Researcher: What surface does this nanobody cover on its target, a DUF6922 domain-containing protein from Chloroflexota?

The target sequence is MAARNRSSHTSIPLAPNGLPASSDWLFPEYDFEKMTPKKHYSTIIERILERGRWDEINWLFDHYGEKQVKQWVRQHGFQGLSRRSFALWKLVLGIKRYRRPWWAKIDNAWPY

The starting nanobody is EVQLVESGGGLVQPGGSLRLSCAASGRTDGLLLVGWFRQAPGKGRELVASIMVGQSITYYPDSVEGRFTISRDNAKRMVYLQMNSLRAEDTAVYYCAAIALEYGNPSFEYWGQGTQVTVSS

Predicted starting complex, target first:
Amino acid sequence: MAARNRSSHTSIPLAPNGLPASSDWLFPEYDFEKMTPKKHYSTIIERILERGRWDEINWLFDHYGEKQVKQWVRQHGFQGLSRRSFALWKLVLGIKRYRRPWWAKIDNAWPY
Amino acid sequence: EVQLVESGGGLVQPGGSLRLSCAASGRTDGLLLVGWFRQAPGKGRELVASIMVGQSITYYPDSVEGRFTISRDNAKRMVYLQMNSLRAEDTAVYYCAAIALEYGNPSFEYWGQGTQVTVSS
Repeated sequence: MAARNRSSHTSIPLAPNGLPASSDWLFPEYDFEKMTPKKHYSTIIERILERGRWDEINWLFDHYGEKQVKQWVRQHGFQGLSRRSFALWKLVLGIKRYRRPWWAKIDNAWPY
Repeated sequence: EVQLVESGGGLVQPGGSLRLSCAASGRTDGLLLVGWFRQAPGKGRELVASIMVGQSITYYPDSVEGRFTISRDNAKRMVYLQMNSLRAEDTAVYYCAAIALEYGNPSFEYWGQGTQVTVSS
């Protein structure tokens, strides 16, 4: 019951396609109006985790759920996110094991 | 534009408990993440707890999981670290830190001054 109210407290305006209206600039290779959260989920997760505002990030977690976003970071975060963003999201999401090359490590310390 | 002030540190016996508080003031409406770091003498800073503001998603490293709990009170602009079953290796200066997103770039931009926790018989 209480968990349902978190998404309703995020007052981010949505475009008719169901994405945050503010996020158009994240997808310059797409016709934004024709994108949907279902069809383009992987690109949407990538771009919002890498360059999103805090309210777009909150929408991302509300819409896709923590499990789906965590799985995306485990599967694609090393190659899809900058080193700084990947380090942040590993820590935030508690990711200890992920796909990586031999020289990358999960670090408990904040990278800055 | 954001100030963080820690309190609640002190001397405690092994096995004891402490509750640290972090008071946030200023423009706190853009914060994504609040975390607690610690720095033992001669060591680097280590993240020991974090909470994502909008989602209440928490993280703990193995060294403190099950013993430490981060929580927040949005109305009071407070973040807490409940530390139970304290051990000598938990002795450190504890810092509250907050991350804001500006133009899509995460960083821990705000740090408190630190509060000392000493676990000793």

Modeller: A mostly helical face, where the target's hydrophobic Trp54, Ile57, Phe61, Leu88, Trp89, Leu91 and Val92 lie among polar residues such as Asn58, Asp62, Arg84 and Lys96. Numbering runs sequentially along each chain, without an antibody scheme. All structures and outcomes here are computed predictions, not measurements.

Researcher: Do isoleucine in place of Met52 and asparagine in place of Ile57, both in the binder's CDR2, impair predicted binding?

Modeller: Yes, predicted binding is impaired. Met52 rests against the target's Phe61 and Trp89, and binder Ile57 against the target's Phe61 and Glu66. The mutant cannot be placed reliably. It may lose hydrophobic cover over Phe61, but neither mutation can be blamed alone.

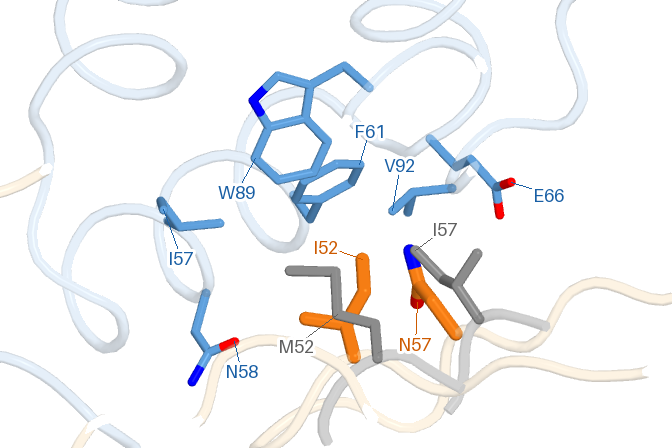
Isoleucine in place of Met52 and asparagine in place of binder Ile57, with old side chains gray, new ones orange and target residues, including Phe61, Glu66 and Trp89, blue. The close-ups each come from a single predicted structure, whose polar contacts are dashed; the text counts only contacts that most of the models share.

Researcher: Would leucine in place of Ile99, in CDR3, help or hurt the interaction?

Modeller: Neither, really, in the predictions. Both side chains lie against the target's Leu88, suggesting either shape serves, although binder Leu101 loses contact with target Arg53. Only improvements are carried forward, so the starting design remains the current lead.

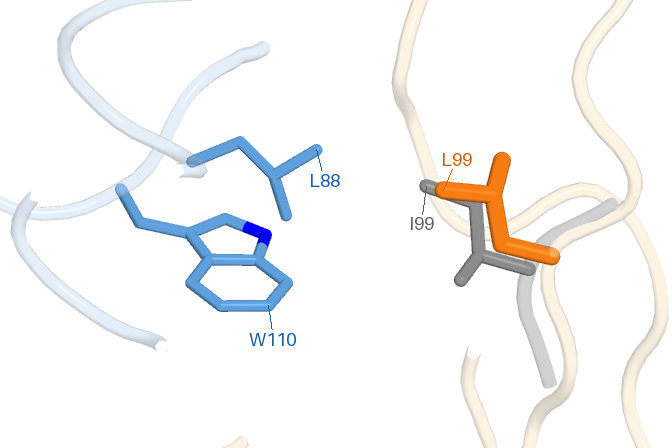
Leucine in place of Ile99, with target Leu88 and Trp110.

Researcher: Would you expect arginine in place of Gln55, in CDR2, to destabilise the complex?

Modeller: Yes, I would expect it to be destabilised. Gln55 lies against target Phe61 and hydrogen-bonds to the target's Asp62 and Asn58 backbone. Arginine may be too long for that arrangement, though the mutant's position is too uncertain to tell.

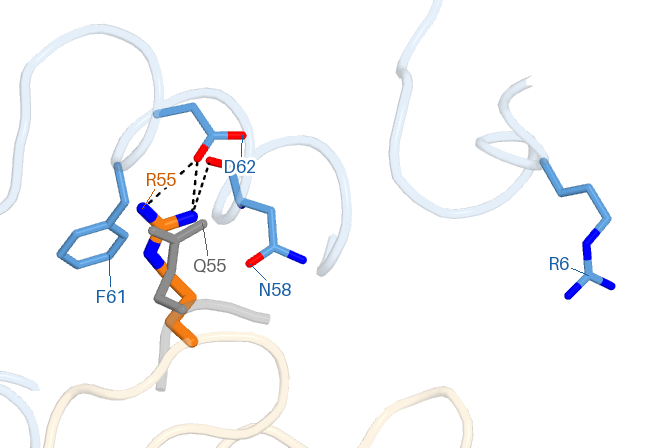
Arginine in place of Gln55, with target Asn58, Phe61 and Asp62.

Researcher: Does glycine in place of Asp29, in CDR1, impair modelled binding?

Modeller: No, modelled binding is left intact. Either residue only grazes the target's Trp54, so the carboxylate seems to contribute little. Binder Leu101 loses its contact with that tryptophan at no evident cost.

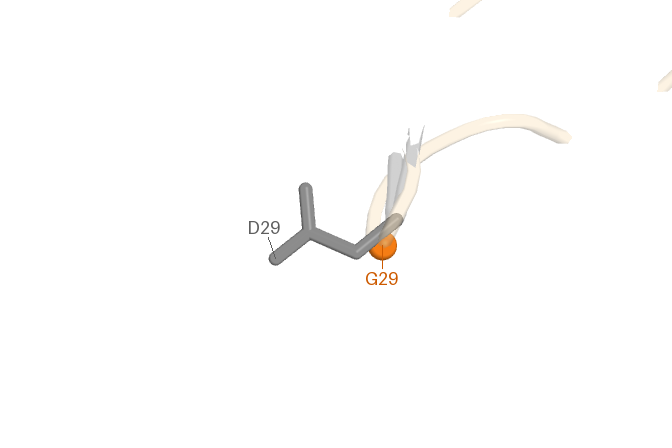
Glycine in place of Asp29, with no target residue near enough to draw.

Researcher: Would alanine in place of Pro106, in CDR3, help or hurt?

Modeller: Neither, as computed. Alanine keeps the backbone hydrogen bond to target Arg84 but gives up proline's contact with target Leu88. The binder shifts: its Leu101 leaves target Arg53, and its Leu32 moves from target Ile57 to Leu88, perhaps compensating.

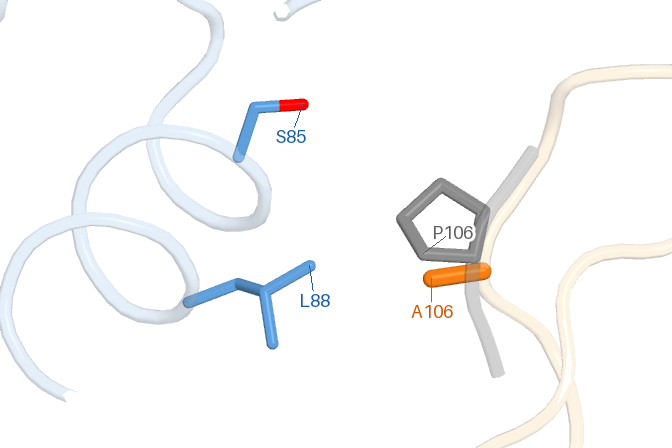
Alanine in place of Pro106, with target Ser85 and Leu88.

Researcher: Would you expect phenylalanine in place of Gly30 in CDR1, with isoleucine in place of Leu101 in CDR3, to destabilise the complex?

Modeller: No, it is predicted to be stabilised, and this mutant becomes the current lead. The binder shifts, and Phe30 settles against target Trp54, which glycine only brushed. Ile101 still meets target Arg53 but trades packing against Trp54 for a hydrogen bond between their backbones. Either the added hydrophobic surface or that bond could explain the gain.

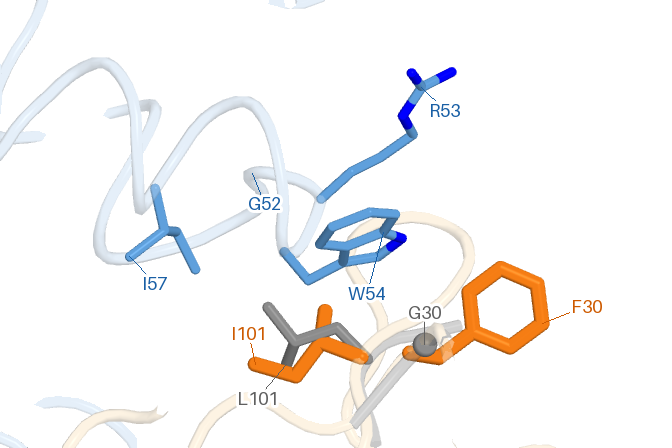
Phenylalanine in place of Gly30 and isoleucine in place of Leu101, with target Arg53 and Trp54.

Researcher: Do phenylalanine in place of Ala98 and glutamate in place of Gly104, both in CDR3, impair predicted binding?

Modeller: Yes, predicted binding is impaired. Gly104 skims the target's Glu50, Arg51 and Gly52, whereas glutamate forms a salt bridge with Arg51. But the binder moves, and its Ile101 loses the backbone bond to target Trp54, possibly outweighing the bridge. Position 98 has no lasting target contact either way, and either mutation could be responsible.

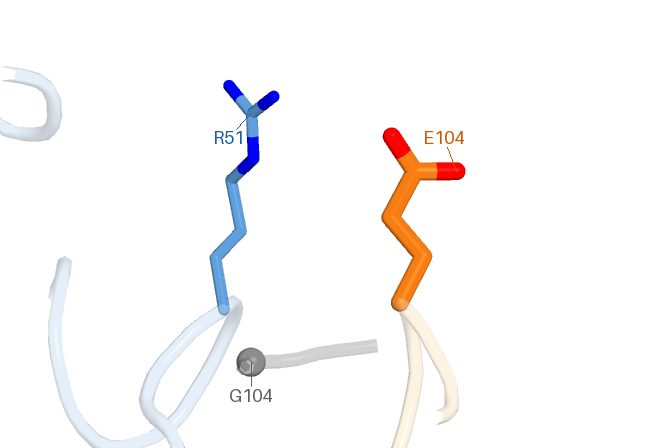
Glutamate in place of Gly104, with target Arg51 and the old binder overlaid on the new pose.

Researcher: Would phenylalanine in place of Tyr103, in CDR3, help or hurt?

Modeller: Neither, really, in the model. Neither ring engages the target consistently, so the hydroxyl appears dispensable.

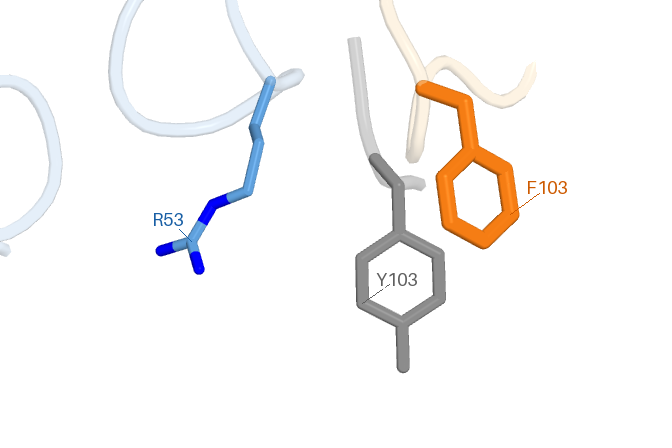
Phenylalanine in place of Tyr103, with target Arg53.

Researcher: Would you expect histidine in place of Tyr103 to destabilise the complex?

Modeller: No, predicted stability stays about the same. The smaller, polar ring also finds no regular partner on the target, which probably explains the tolerance.

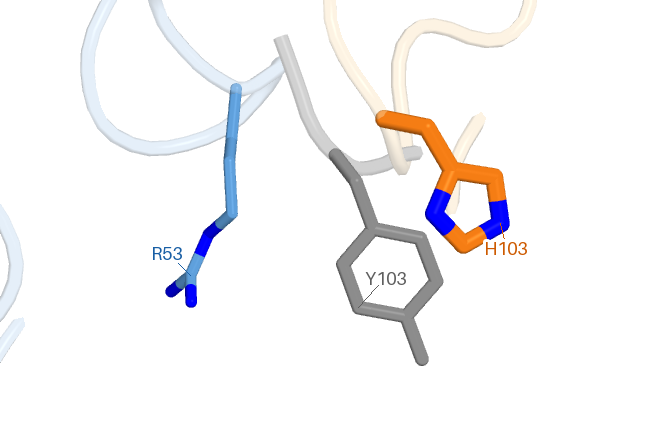
Histidine in place of Tyr103, with target Arg53.

Researcher: Does phenylalanine in place of Gln55 impair computed binding?

Modeller: Yes, computed binding is severely impaired, and no dependable arrangement emerges. A phenyl ring cannot supply glutamine's hydrogen bonds to the target's Asn58 and Asp62, and having target Phe61 nearby apparently does not make up for them.

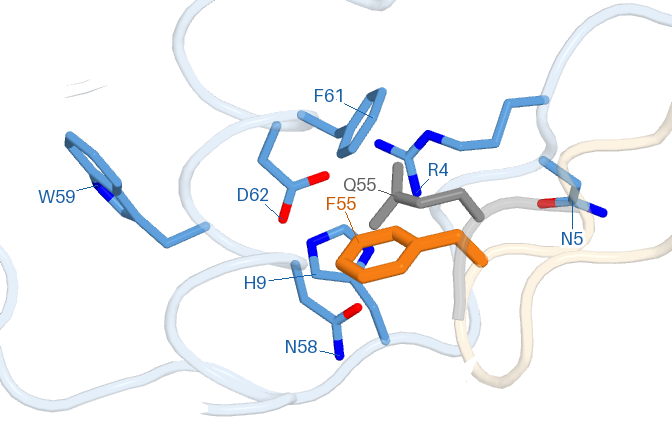
Phenylalanine in place of Gln55, with target Asn58, Phe61 and Asp62.

Researcher: Would aspartate in place of Ser50 in CDR2, with histidine in place of Glu109 in CDR3, help or hurt?

Modeller: Hurt, and badly, by prediction. Ser50 lightly touches target Val92, as Glu109 does target Arg84. The mutant has no trustworthy placement. A charge beside valine could be costly, as could removing one near arginine, but the effects cannot be separated.

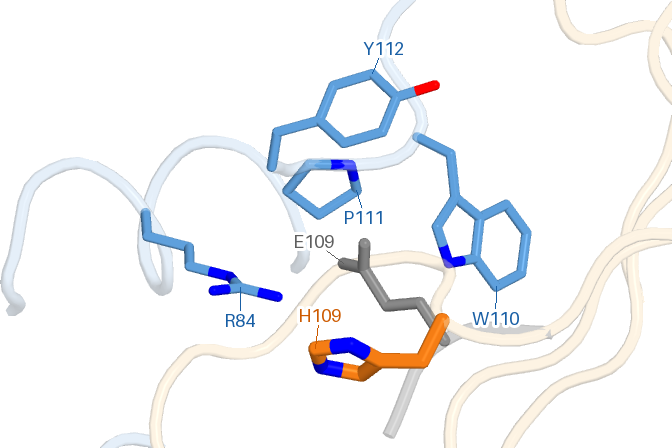
Histidine in place of Glu109, with target Arg84 and Trp110 and the mutant overlaid on the earlier pose.

Researcher: Would you expect isoleucine in place of Phe30 to destabilise the complex?

Modeller: No, modelled stability is much the same. Isoleucine also lies against target Trp54, so an aromatic ring seems unnecessary. Binder Pro106 picks up a contact with target Ser85, but the current lead keeps Phe30.

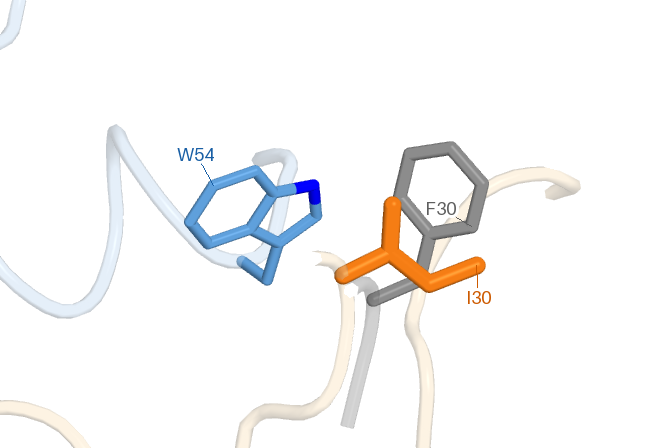
Isoleucine in place of Phe30, with target Trp54.

Researcher: Does glycine in place of Ser50 impair predicted binding?

Modeller: Yes, predicted binding suffers, and the mutant's position is uncertain. Serine's faint contact with target Val92 hardly explains that. Glycine might loosen the backbone supporting CDR2.

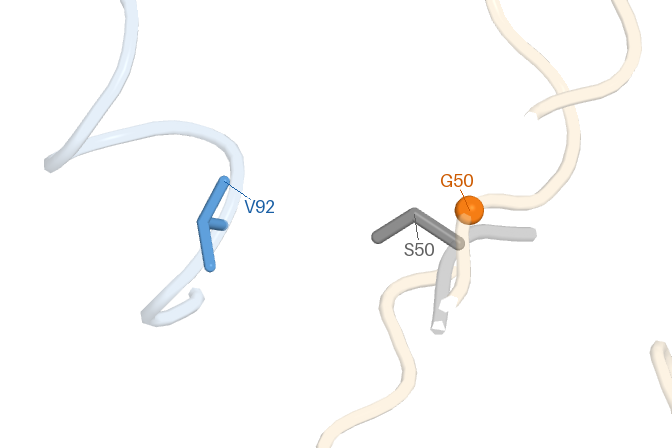
Glycine in place of Ser50, with target Val92.

Researcher: Would arginine in place of Leu33, in CDR1, help or hurt?

Modeller: It is predicted to hurt greatly. Leu33 sits against the target's Val92, in a hydrophobic stretch of helix. The mutant yields no reliable structure of the complex, but burying a long, charged side chain there is a plausible cause.

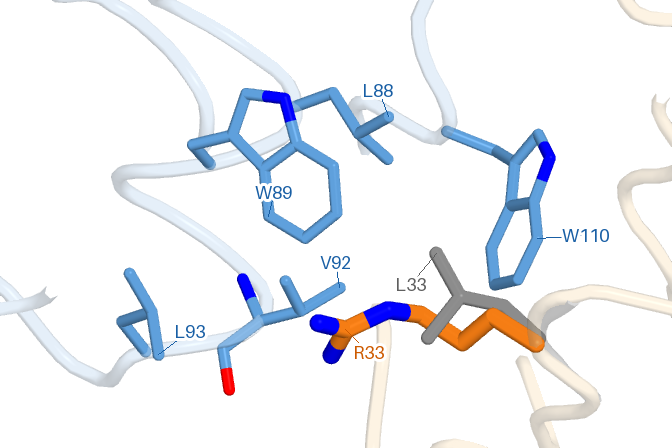
Arginine in place of Leu33, with target Leu88, Trp89 and Val92 and the mutant overlaid on the earlier pose.

Researcher: Would you expect leucine in place of Phe30 and phenylalanine in place of Val34, both in CDR1, to destabilise the complex?

Modeller: Yes, the modelled complex is destabilised. Target Trp54 loses both its steady contact with position 30 and its backbone bond to binder Ile101, although binder Gln55 gains a hydrogen bond to target Asn58. Neither residue at 34 holds a target contact. Extra bulk there might displace the loop, but leucine could also be responsible.

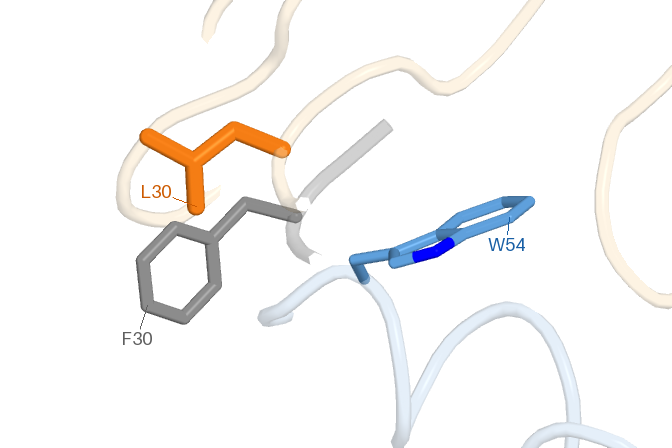
Leucine in place of Phe30, with target Trp54.

Researcher: Does arginine in place of Gln55 impair predicted binding now that the binder carries Phe30 and Ile101?

Modeller: Yes, predicted binding is again impaired. Arginine keeps glutamine's target partners, hydrogen-bonding to Asn58, lying against Phe61 and now forming a salt bridge with Asp62. The binder shifts, bringing its Leu32 onto target Leu88 and its Leu33 onto target Leu91, but target Trp54 loses the Phe30 contact and the Ile101 bond. Accommodating the longer side chain seems to cost more than it returns.

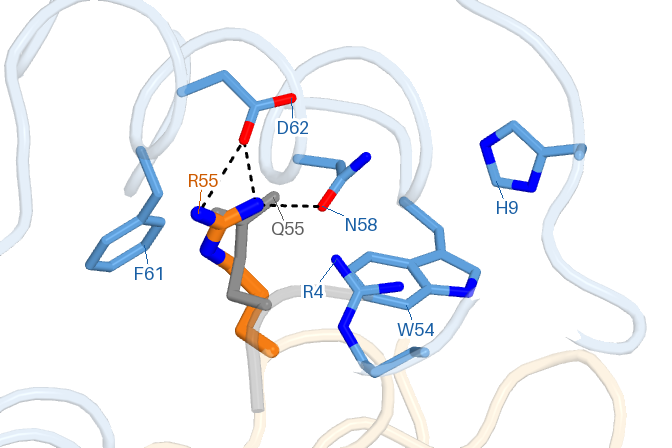
Arginine in place of Gln55, with target Trp54, Asn58, Phe61 and Asp62.

Researcher: Would isoleucine in place of Val34 help or hurt?

Modeller: Neither, really, as modelled. Neither side chain stays in touch with the target, and the binder seems to accommodate one extra carbon.

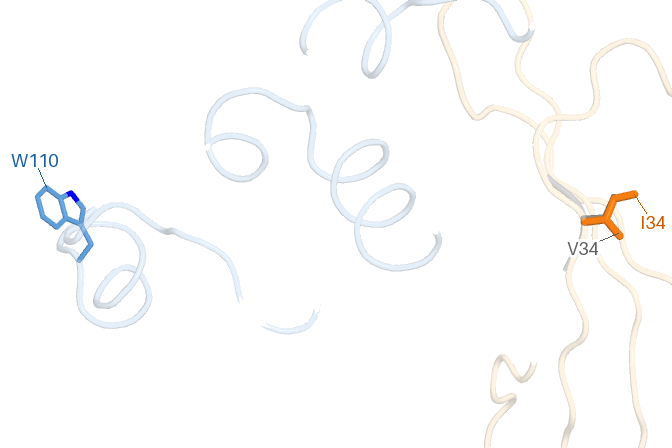
Isoleucine in place of Val34, with target Trp110.

Researcher: Would you expect threonine in place of Ile101 to destabilise the complex?

Modeller: No, it is predicted to be greatly stabilised, making this the current lead. Threonine gives up the contact with target Arg53, keeps the bond between backbones at target Trp54, and adds a side-chain hydrogen bond to that same backbone. It is branched like isoleucine, but its hydroxyl probably anchors the loop better. As the binder resettles, its Asn105 pairs backbones with target Arg51, its Gln55 gains a hydrogen bond to target Asn58, and its Pro106 reaches target Ile57. Binder Leu32 loses contact with target Trp89.

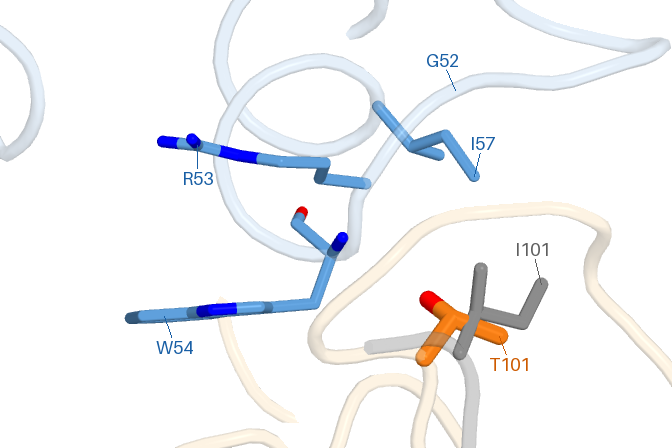
Threonine in place of Ile101, with target Arg53, Trp54 and Ile57.

Researcher: Does leucine in place of Val53, in CDR2, impair predicted binding?

Modeller: No, it improves predicted binding and joins the current lead. Neither residue makes a persistent contact with the target, so the contacts leave this gain unexplained.

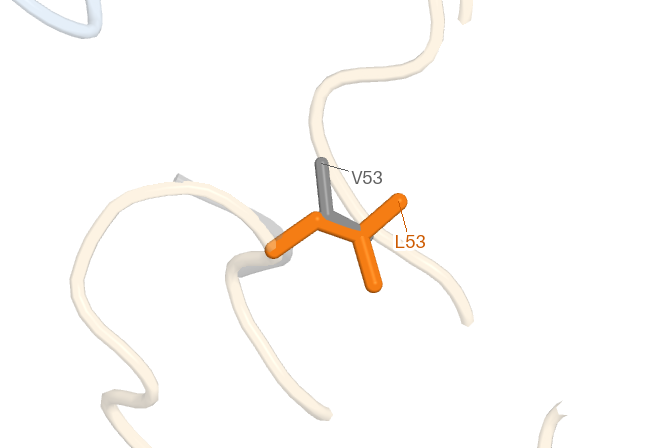
Leucine in place of Val53, with no target residue near enough to draw.

Researcher: Which design comes out best overall?

Modeller: The one with phenylalanine in place of Gly30, leucine in place of Val53 and threonine in place of Leu101. It is predicted to bind far better than the start, with a confidently modelled interface.

Its sequence is EVQLVESGGGLVQPGGSLRLSCAASGRTDFLLLVGWFRQAPGKGRELVASIMLGQSITYYPDSVEGRFTISRDNAKRMVYLQMNSLRAEDTAVYYCAAIATEYGNPSFEYWGQGTQVTVSS

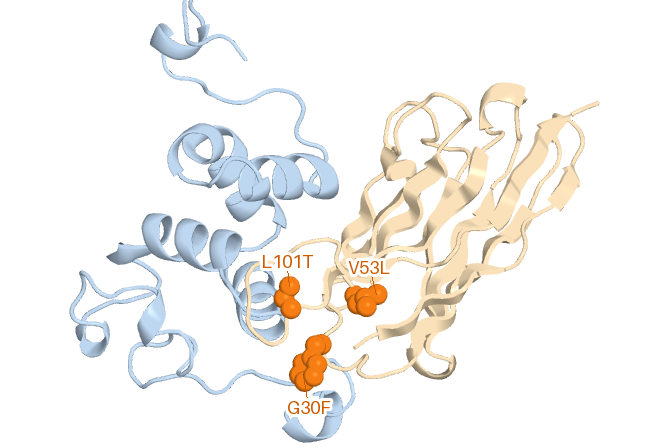
The whole final complex, with the target pale blue, the binder pale orange and side chains that differ from the start as orange spheres.

Researcher: What does this target want from a binder?

Modeller: The predictions favor hydrophobic cover with well-fitted hydrogen bonds. The binder's Leu33, Phe37, Leu47, Ile99, Pro106 and Phe108 cover the target's Leu88, Leu91 and Val92. Binder Met52 and Ile57 meet target Phe61, and binder Leu32 meets target Ile57. Beside target Trp54, a hydrophobic residue at binder position 30 fits, with phenylalanine and isoleucine doing about equally well.

For polar contacts, they favor threonine at binder position 101, bonding to the Trp54 backbone, and glutamine at 55, bonding to the target's Asn58 and Asp62. The binder's own Asp62 forms a salt bridge with target Lys96. They also prefer leucine at binder position 53 and serine at 50, for less clear reasons, while 29, 99, 103 and 106 tolerate the substitutions discussed.

They disfavor arginine at binder position 33, arginine or phenylalanine at 55, and glycine at 50. Mutants that lose the backbone bond to target Trp54 fare worse even when they gain a salt bridge, so the predictions favor preserving it.